Scientist: The target is a bacterial HigA family addiction module antidote protein.

Target sequence: MTRMKNPAHPGRIVASAIKDSGWTITHAAERLGVTRAFLSRILHGHSSITAAMALRLEALGWSDAEHWMRMQASYDLAKERRRAVA

Starting minibinder: QVIRVDKNDDGTYFYASIFNLDPNDPNRVLEIGVSLEPGETGVLLALAEDPDGKQETVSKRATLNADGTATVTDEPITPEEIAAARKLFFVDDD

A model of the two together, with the target as the first chain:
């Protein structure tokens, strides 16, 4: 099985999608029904994408919730594996 | 084709193009790796999963633009280039 050594936090993909949409972070937070501060933590990789957030992203038409959860799991595992090897 | 790239904490780049977010794409891109500096041409690797759950590696040749986007080309990638890129980004678990 193949995996990446240091995958990006999926919040960085959300940040890229916001920028590609031409939206401000404030506008994206409004569309997602969360505060700007809450969204900002996810975008910078400081908070995980939860199932609730994954469903909100799906509702925007951005992938589906299962995909977001799998990306978050991939990131979390890779981070923990790097920590264990160090 | 132009894709958006961003930077990891370790200074490597990744791409997060719109194709990652298309709910109608039968392949699910799980992880993307880019080892390019602005102005470099190199190989983008993505690890994708098809609808049957099988992993596939997708590779594209790209040039990283100064504005943080990457321009993708259709030029063939040599097996040697793919192997080098895989060594930089991927681990094969047993």
């Amino acid at each position: 099985m193949t995996r990446m050594k240091n995958p990006a936090h999926p919040g960085r993909i959300v940040a890229s999608a916001i920028k590609d949409s031409g939206w401000t972070i404030t506008h994206a937070a409004e569309r997602l029904g969360v505060t700007r501060a809450f969204l900002s933590r996810i975008l910078h990789g400081h908070s995980s994408i939860t199932a609730a957030m994954a469903l909100r992203l799906e509702a925007l038409g951005w992938s589906d919730a299962e995909h977001w959860m799998r990306m978050q799991a991939s990131y979390d595992l890779a981070k923990e594996r790097r920590r264990a090897v160090a | 084709q132009v894709i958006r790239v961003d930077k990891n904490d370790d200074g490597t780049y990744f791409y997060a193009s719109i194709f990652n977010l298309d709910p109608n794409d039968p392949n699910r891109v799980l992880e993307i790796g880019v080892s390019l500096e602005p102005g470099e041409t190199g190989v983008l690797l993505a690890l994708a999963e098809d609808p049957d759950g099988k992993q596939e590696t997708v590779s594209k040749r790209a040039t990283l633009n100064a504005d943080g986007t990457a321009t993708v080309t259709d030029e063939p990638i040599t097996p040697e280039e793919i192997a080098a890129a895989r060594k930089l980004f991927f681990v094969d678990d047993d």

Colleague: All structures and binding outcomes here are computed, not measured.

Scientist: What does D6S/L30M/K87W do to the starting binder?

Colleague: Predicted affinity is lower. Originally, binder Asp6 forms a salt bridge with target Arg12, Leu30 rests against target Arg70, and Lys87 makes a backbone hydrogen bond to target Lys5. The candidate cannot be placed reliably, so which contacts survive is unknown.

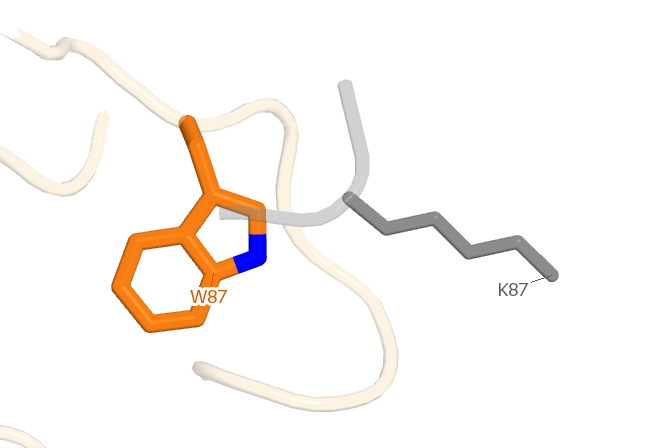
Binder edit K87W is overlaid on the earlier pose, old side chain gray and new orange, with no target residue (otherwise blue) near enough to draw. Throughout, dashed lines are the polar contacts of just the one model drawn; the description keeps to bonds found in a majority of the models.

Scientist: And L21W/R86T?

Colleague: Computed binding goes down. Binder Leu21 nestles among target Ile13, Trp62, Ser63 and Trp68, while binder Arg86 hydrogen-bonds to target Thr2. No dependable pose emerges afterward. Tryptophan may be too bulky for that loop site, though either edit could be responsible.

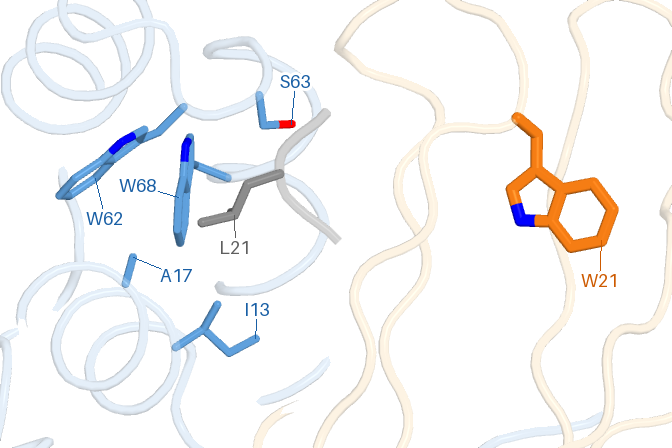
L21W is overlaid on the earlier pose beside target Ile13, Trp62, Ser63 and Trp68.

Scientist: How does I32M/D92Y fare?

Colleague: It is predicted to impair binding. Binder Ile32 only grazes target Met4, and binder Asp92 hydrogen-bonds to target Thr2. A much longer tyrosine might miss that bond, but the new arrangement is too uncertain to tell.

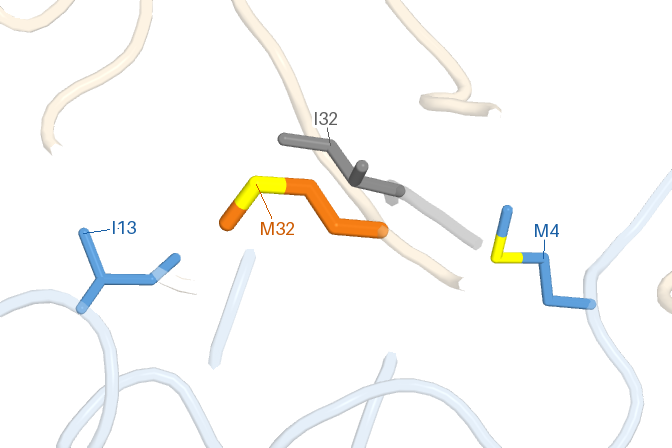
I32M appears with target Met4 and Ile13.

Scientist: What about E31H/F89H?

Colleague: Predicted affinity is higher, and this becomes the working design. The binder's strand residue Glu31 touches target Met4, Pro7 and Ser74 and hydrogen-bonds to the Met4 backbone; His31 keeps only the Met4 packing. Binder His89 retains phenylalanine's backbone pairing with target Lys5. These contacts don't explain the gain, although removing a partly enclosed charge could reduce the cost of shedding water.

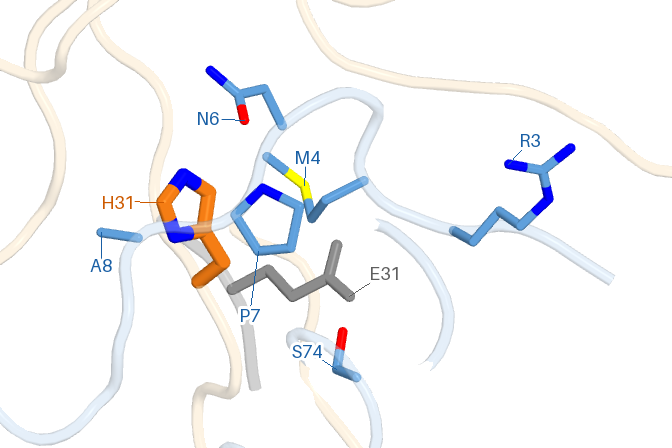
E31H is shown with target Met4, Pro7 and Ser74.

Scientist: On that background, what does R4N/D6E/L88E do?

Colleague: Computed binding is about unchanged, so the working design stays. Binder Arg4 bonds with target Ser16 and Asp20 but lies near the like-charged Lys19, which Asn4 merely brushes. Binder Glu6 preserves the salt bridge to target Arg12, and position 88 remains marginal. Gains and losses elsewhere may offset each other.

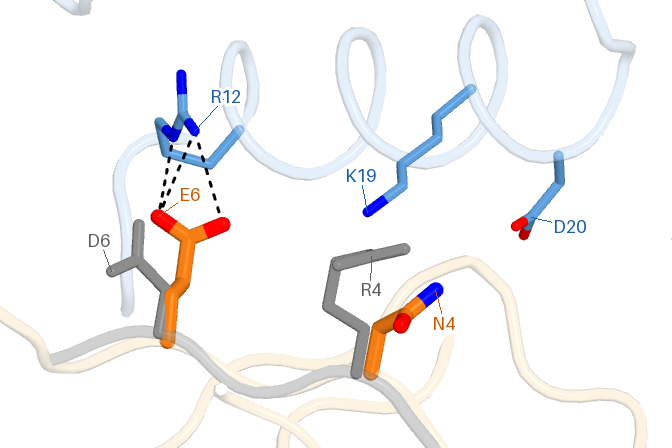
R4N/D6E is shown near target Arg12, Lys19 and Asp20, with the old binder overlaid on the new pose.

Scientist: What happens with H31S/T73S/V91E?

Colleague: Predicted affinity is much lower, with no trustworthy pose. In the working design, His31 lies against target Met4, Thr73 has no steady partner, and Val91 pairs backbones with target Arg3 while touching Arg3 and Lys5. Changing two contacts with the target's N-terminal stretch may undermine that grip.

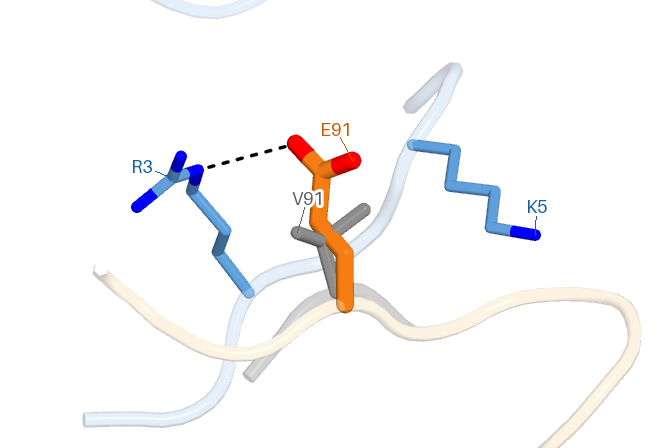
V91E appears beside target Arg3 and Lys5.

Scientist: And V29K/L88D/V91Q?

Colleague: This candidate is less likely to bind, by the model. Binder Lys29 loses valine's backbone hydrogen bond to target His67. Binder Asp88 still only skims target Lys5, and binder Gln91 keeps valine's contacts. Losses elsewhere, at target Asn6 and Met1, may contribute.

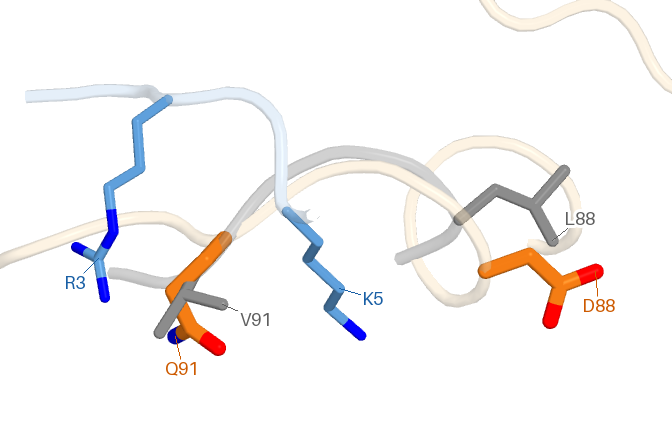
L88D/V91Q is drawn with target Arg3 and Lys5.

Scientist: What comes of N8S/A16Y/F90Q?

Colleague: Computed binding goes down sharply. Beforehand, binder Asn8 hydrogen-bonds to the backbone of target Asn6, binder Ala16 bonds through its backbone to target Ser16, and binder Phe90 covers target Thr2 and Met4. The new pose is unresolved, but tyrosine could crowd the target helix, and glutamine offers less nonpolar surface than phenylalanine.

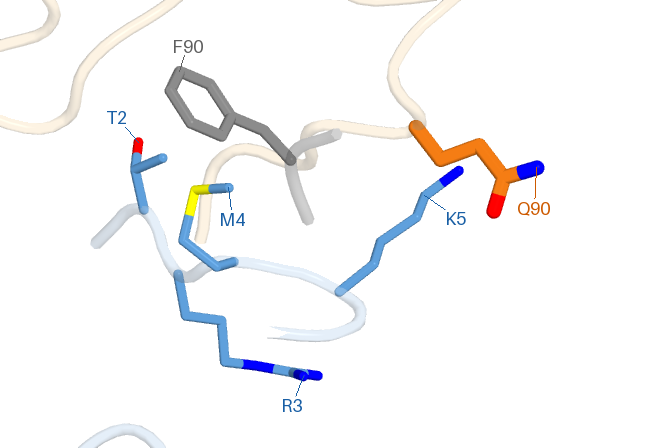
F90Q is overlaid on the earlier pose beside target Thr2, Arg3, Met4 and Lys5.

Scientist: How about I18F/F90W?

Colleague: Predicted affinity is far lower. Binder Ile18 fits against target Ile13, Ser63 and Trp68, and binder Phe90 against target Thr2 and Met4. Both replacements are larger, so crowding is plausible, though there is no reliable complex to confirm it.

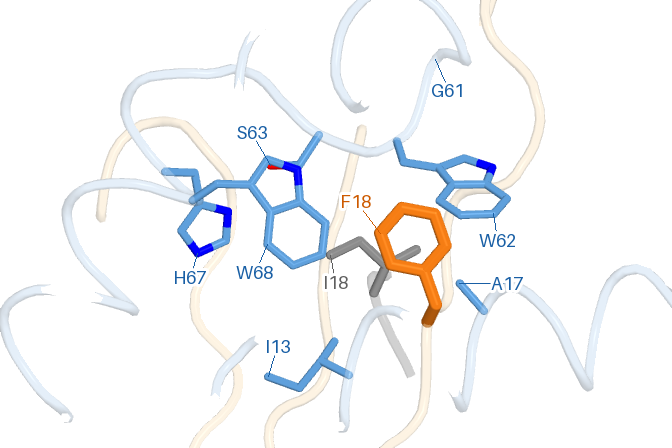
I18F appears among target Ile13, Trp62, Ser63 and Trp68.

Scientist: What does N8D/D52S/V91N give?

Colleague: It is predicted to impair binding. Binder Asp8 still hydrogen-bonds to target Asn6, Ser52 gains a glancing contact with target Arg70, and Asn91 keeps valine's partners. However, the pose shifts, adding contacts at target Ser63 and Ile13 while losing others at Arg12, Asn6 and Arg3. No single cause stands out.

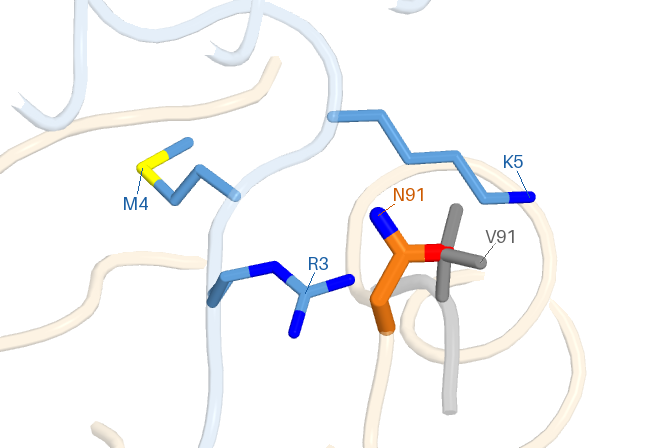
V91N is shown with target Arg3, Met4 and Lys5.

Scientist: And F14I/P51V?

Colleague: Predicted affinity is about level, and neither edit is kept. Binder Phe14 touches target Ala8 and Arg12, whereas the smaller Ile14 reaches only Ala8. In a binder loop, Pro51 hardly meets target Arg70, but Val51 makes a backbone hydrogen bond to it and touches target Ser63 and Asp64. The effects may cancel.

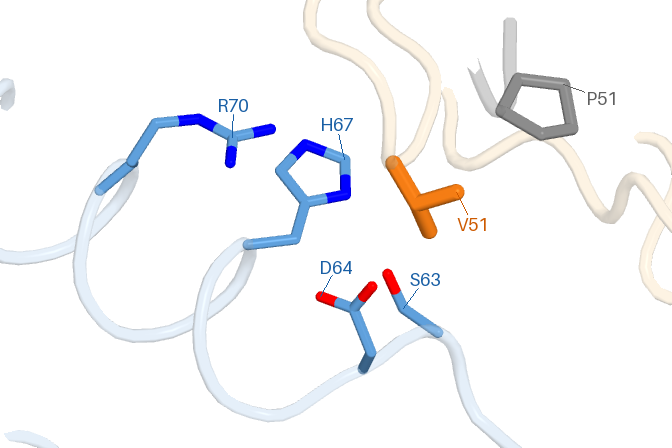
P51V is shown near target Ser63, Asp64 and Arg70, with the old binder overlaid on the new pose.

Scientist: What about P51W/V91E?

Colleague: Computed binding goes down. Binder Trp51, like proline, makes only faint contact. Binder Glu91 retains valine's contacts and adds a salt bridge to target Arg3, so the contacts don't explain the decline. An exposed ion pair often gains little, because water already stabilizes both charges.

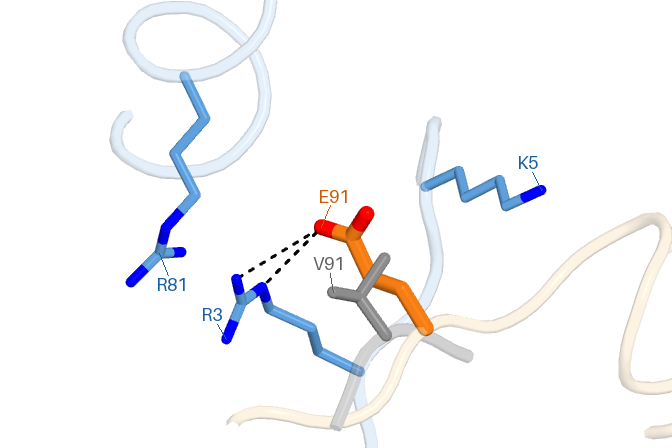
V91E appears with target Arg3, Lys5 and Arg81.

Scientist: How does F14W/V91L/D92I turn out?

Colleague: It is far less likely to bind, by the model, and has no credible placement. Binder Phe14, beside target Ala8 and Arg12, grows larger, and binder Ile92 lacks aspartate's polar group for bonding to target Thr2. Leucine at binder position 91 lacks valine's strand-favoring beta branch, which may also matter.

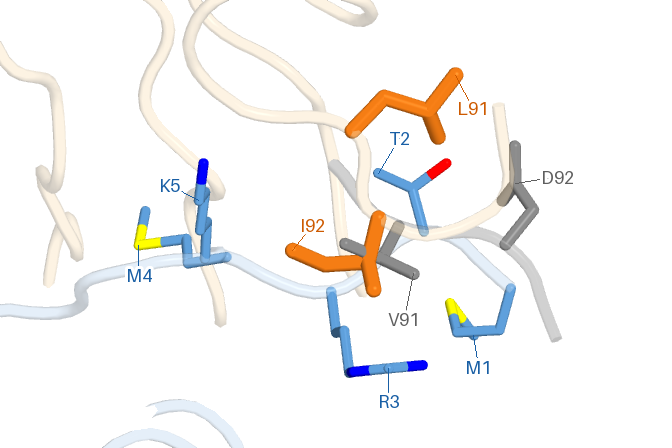
V91L/D92I is drawn alongside target Met1 through Lys5.

Scientist: And D6A/N8V/V91Y?

Colleague: Predicted affinity is lower. Binder Ala6 loses the salt bridge to target Arg12, and binder Val8 loses the hydrogen bond to target Asn6. The pose shifts, and binder Tyr91 adds target Met4 to valine's partners. That extra packing apparently fails to replace the polar contacts.

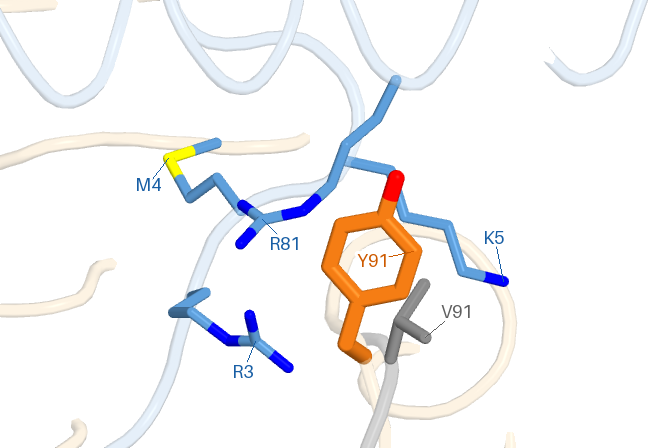
V91Y is shown with target Arg3, Met4, Lys5 and Arg81.

Scientist: What is the effect of R4H/L30P/D52K?

Colleague: These edits are predicted to impair binding. Binder His4 still touches target Ser16 but loses arginine's hydrogen bond there and its salt bridge to target Asp20. Binder Pro30 meets target His67 instead of Arg70, which binder Lys52 now grazes. Proline has no amide hydrogen and may distort its strand.

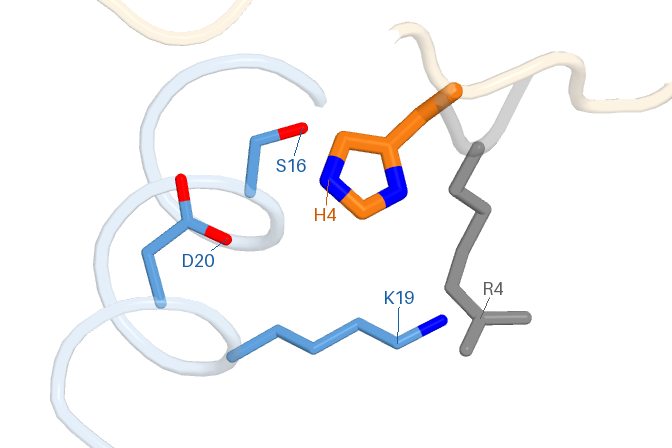
R4H is shown near target Ser16, Lys19 and Asp20, with the old binder overlaid on the new pose.

Scientist: How about L47F/K87S/F90Y?

Colleague: Computed binding goes down steeply, leaving the pose in doubt. In the working design, Leu47 and Phe90 both press against target Thr2 and Met4, so enlarging them together may overfill a shared space. Binder Lys87 bonds to target Lys5 through its backbone, which serine could in principle also do.

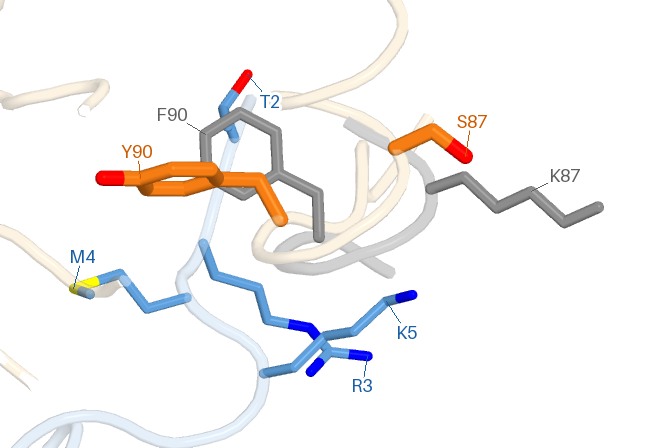
K87S/F90Y appears beside target Thr2, Arg3, Met4 and Lys5.

Scientist: And D6E/G33F/L45A?

Colleague: Predicted affinity is much higher, making this the working design. Binder Gly33 scarcely reaches target Met4, whereas Phe33 lies against both Met4 and Pro7, nonpolar partners suited to an aromatic ring. Binder Glu6 keeps the salt bridge to target Arg12. Binder position 45 has no steady target contact either way, though alanine might make room for the ring.

The pose also shifts: binder Asp9 gains a salt bridge to target Arg82 and binder Ile18 reaches target Trp62, while binder Arg4 loses its bridge to target Asp20. The ring is a plausible contributor, but no candidate isolates it.

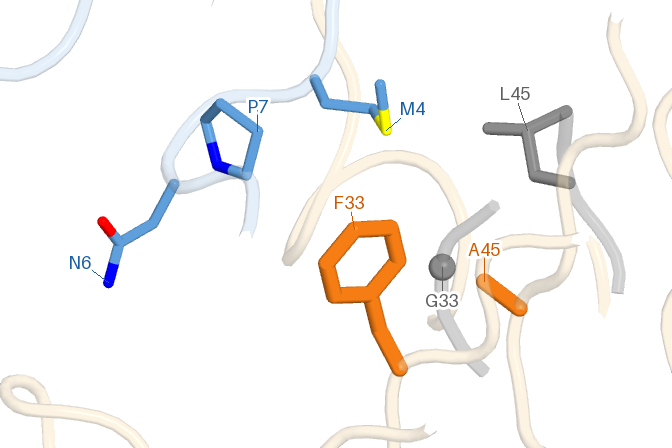
G33F/L45A is shown with target Met4, Asn6 and Pro7.

Scientist: Which design is best overall?

Colleague: That one, carrying D6E/E31H/G33F/L45A/F89H. Its predicted affinity is far higher than the starting binder's, and its interface is modelled with confidence.

Final sequence: QVIRVEKNDDGTYFYASIFNLDPNDPNRVLHIFVSLEPGETGVLAALAEDPDGKQETVSKRATLNADGTATVTDEPITPEEIAAARKLHFVDDD

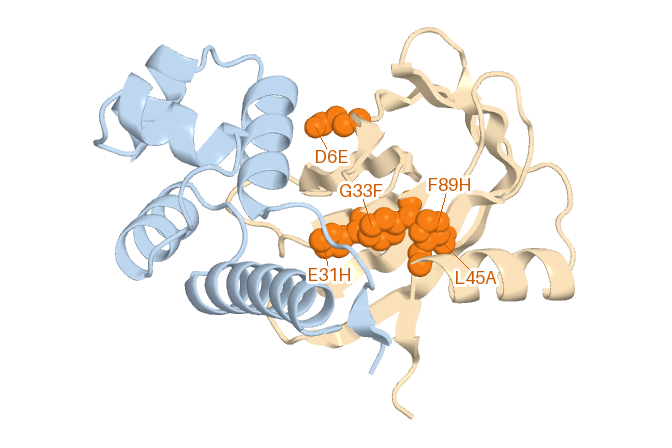
The final complex shows the target in pale blue and the binder in pale orange, with side chains that differ from the start as orange spheres.

Scientist: So what does this target want from a binder?

Colleague: The predictions favor backbone pairing along the target's N-terminus, with binder positions 89, 91 and 93 meeting target Lys5, Arg3 and Met1. They also favor rings around target Met4, supplied by binder His31, Phe33 and Phe90. Against the target's helical surface, compact nonpolar side chains seem suitable: binder Ala16, Ile18 and Val29 together cover target Ile13, Trp62, Trp68 and Met71. The favored polar contacts are an acid at binder position 6 facing target Arg12, binder Asn8, Asp9 and Asp10 around target Asn6, and binder Asp92 beside target Thr2.

Because the edits come in groups, individual preferences remain inferences. Still, every candidate replacing binder Phe90 has much lower predicted affinity, and every one replacing Val91 fares worse, even with added contacts. The predictions favor keeping both, and avoiding bulky aromatics at binder positions 16, 18, 21 and 47, proline at 30, and loss of the acid at 6.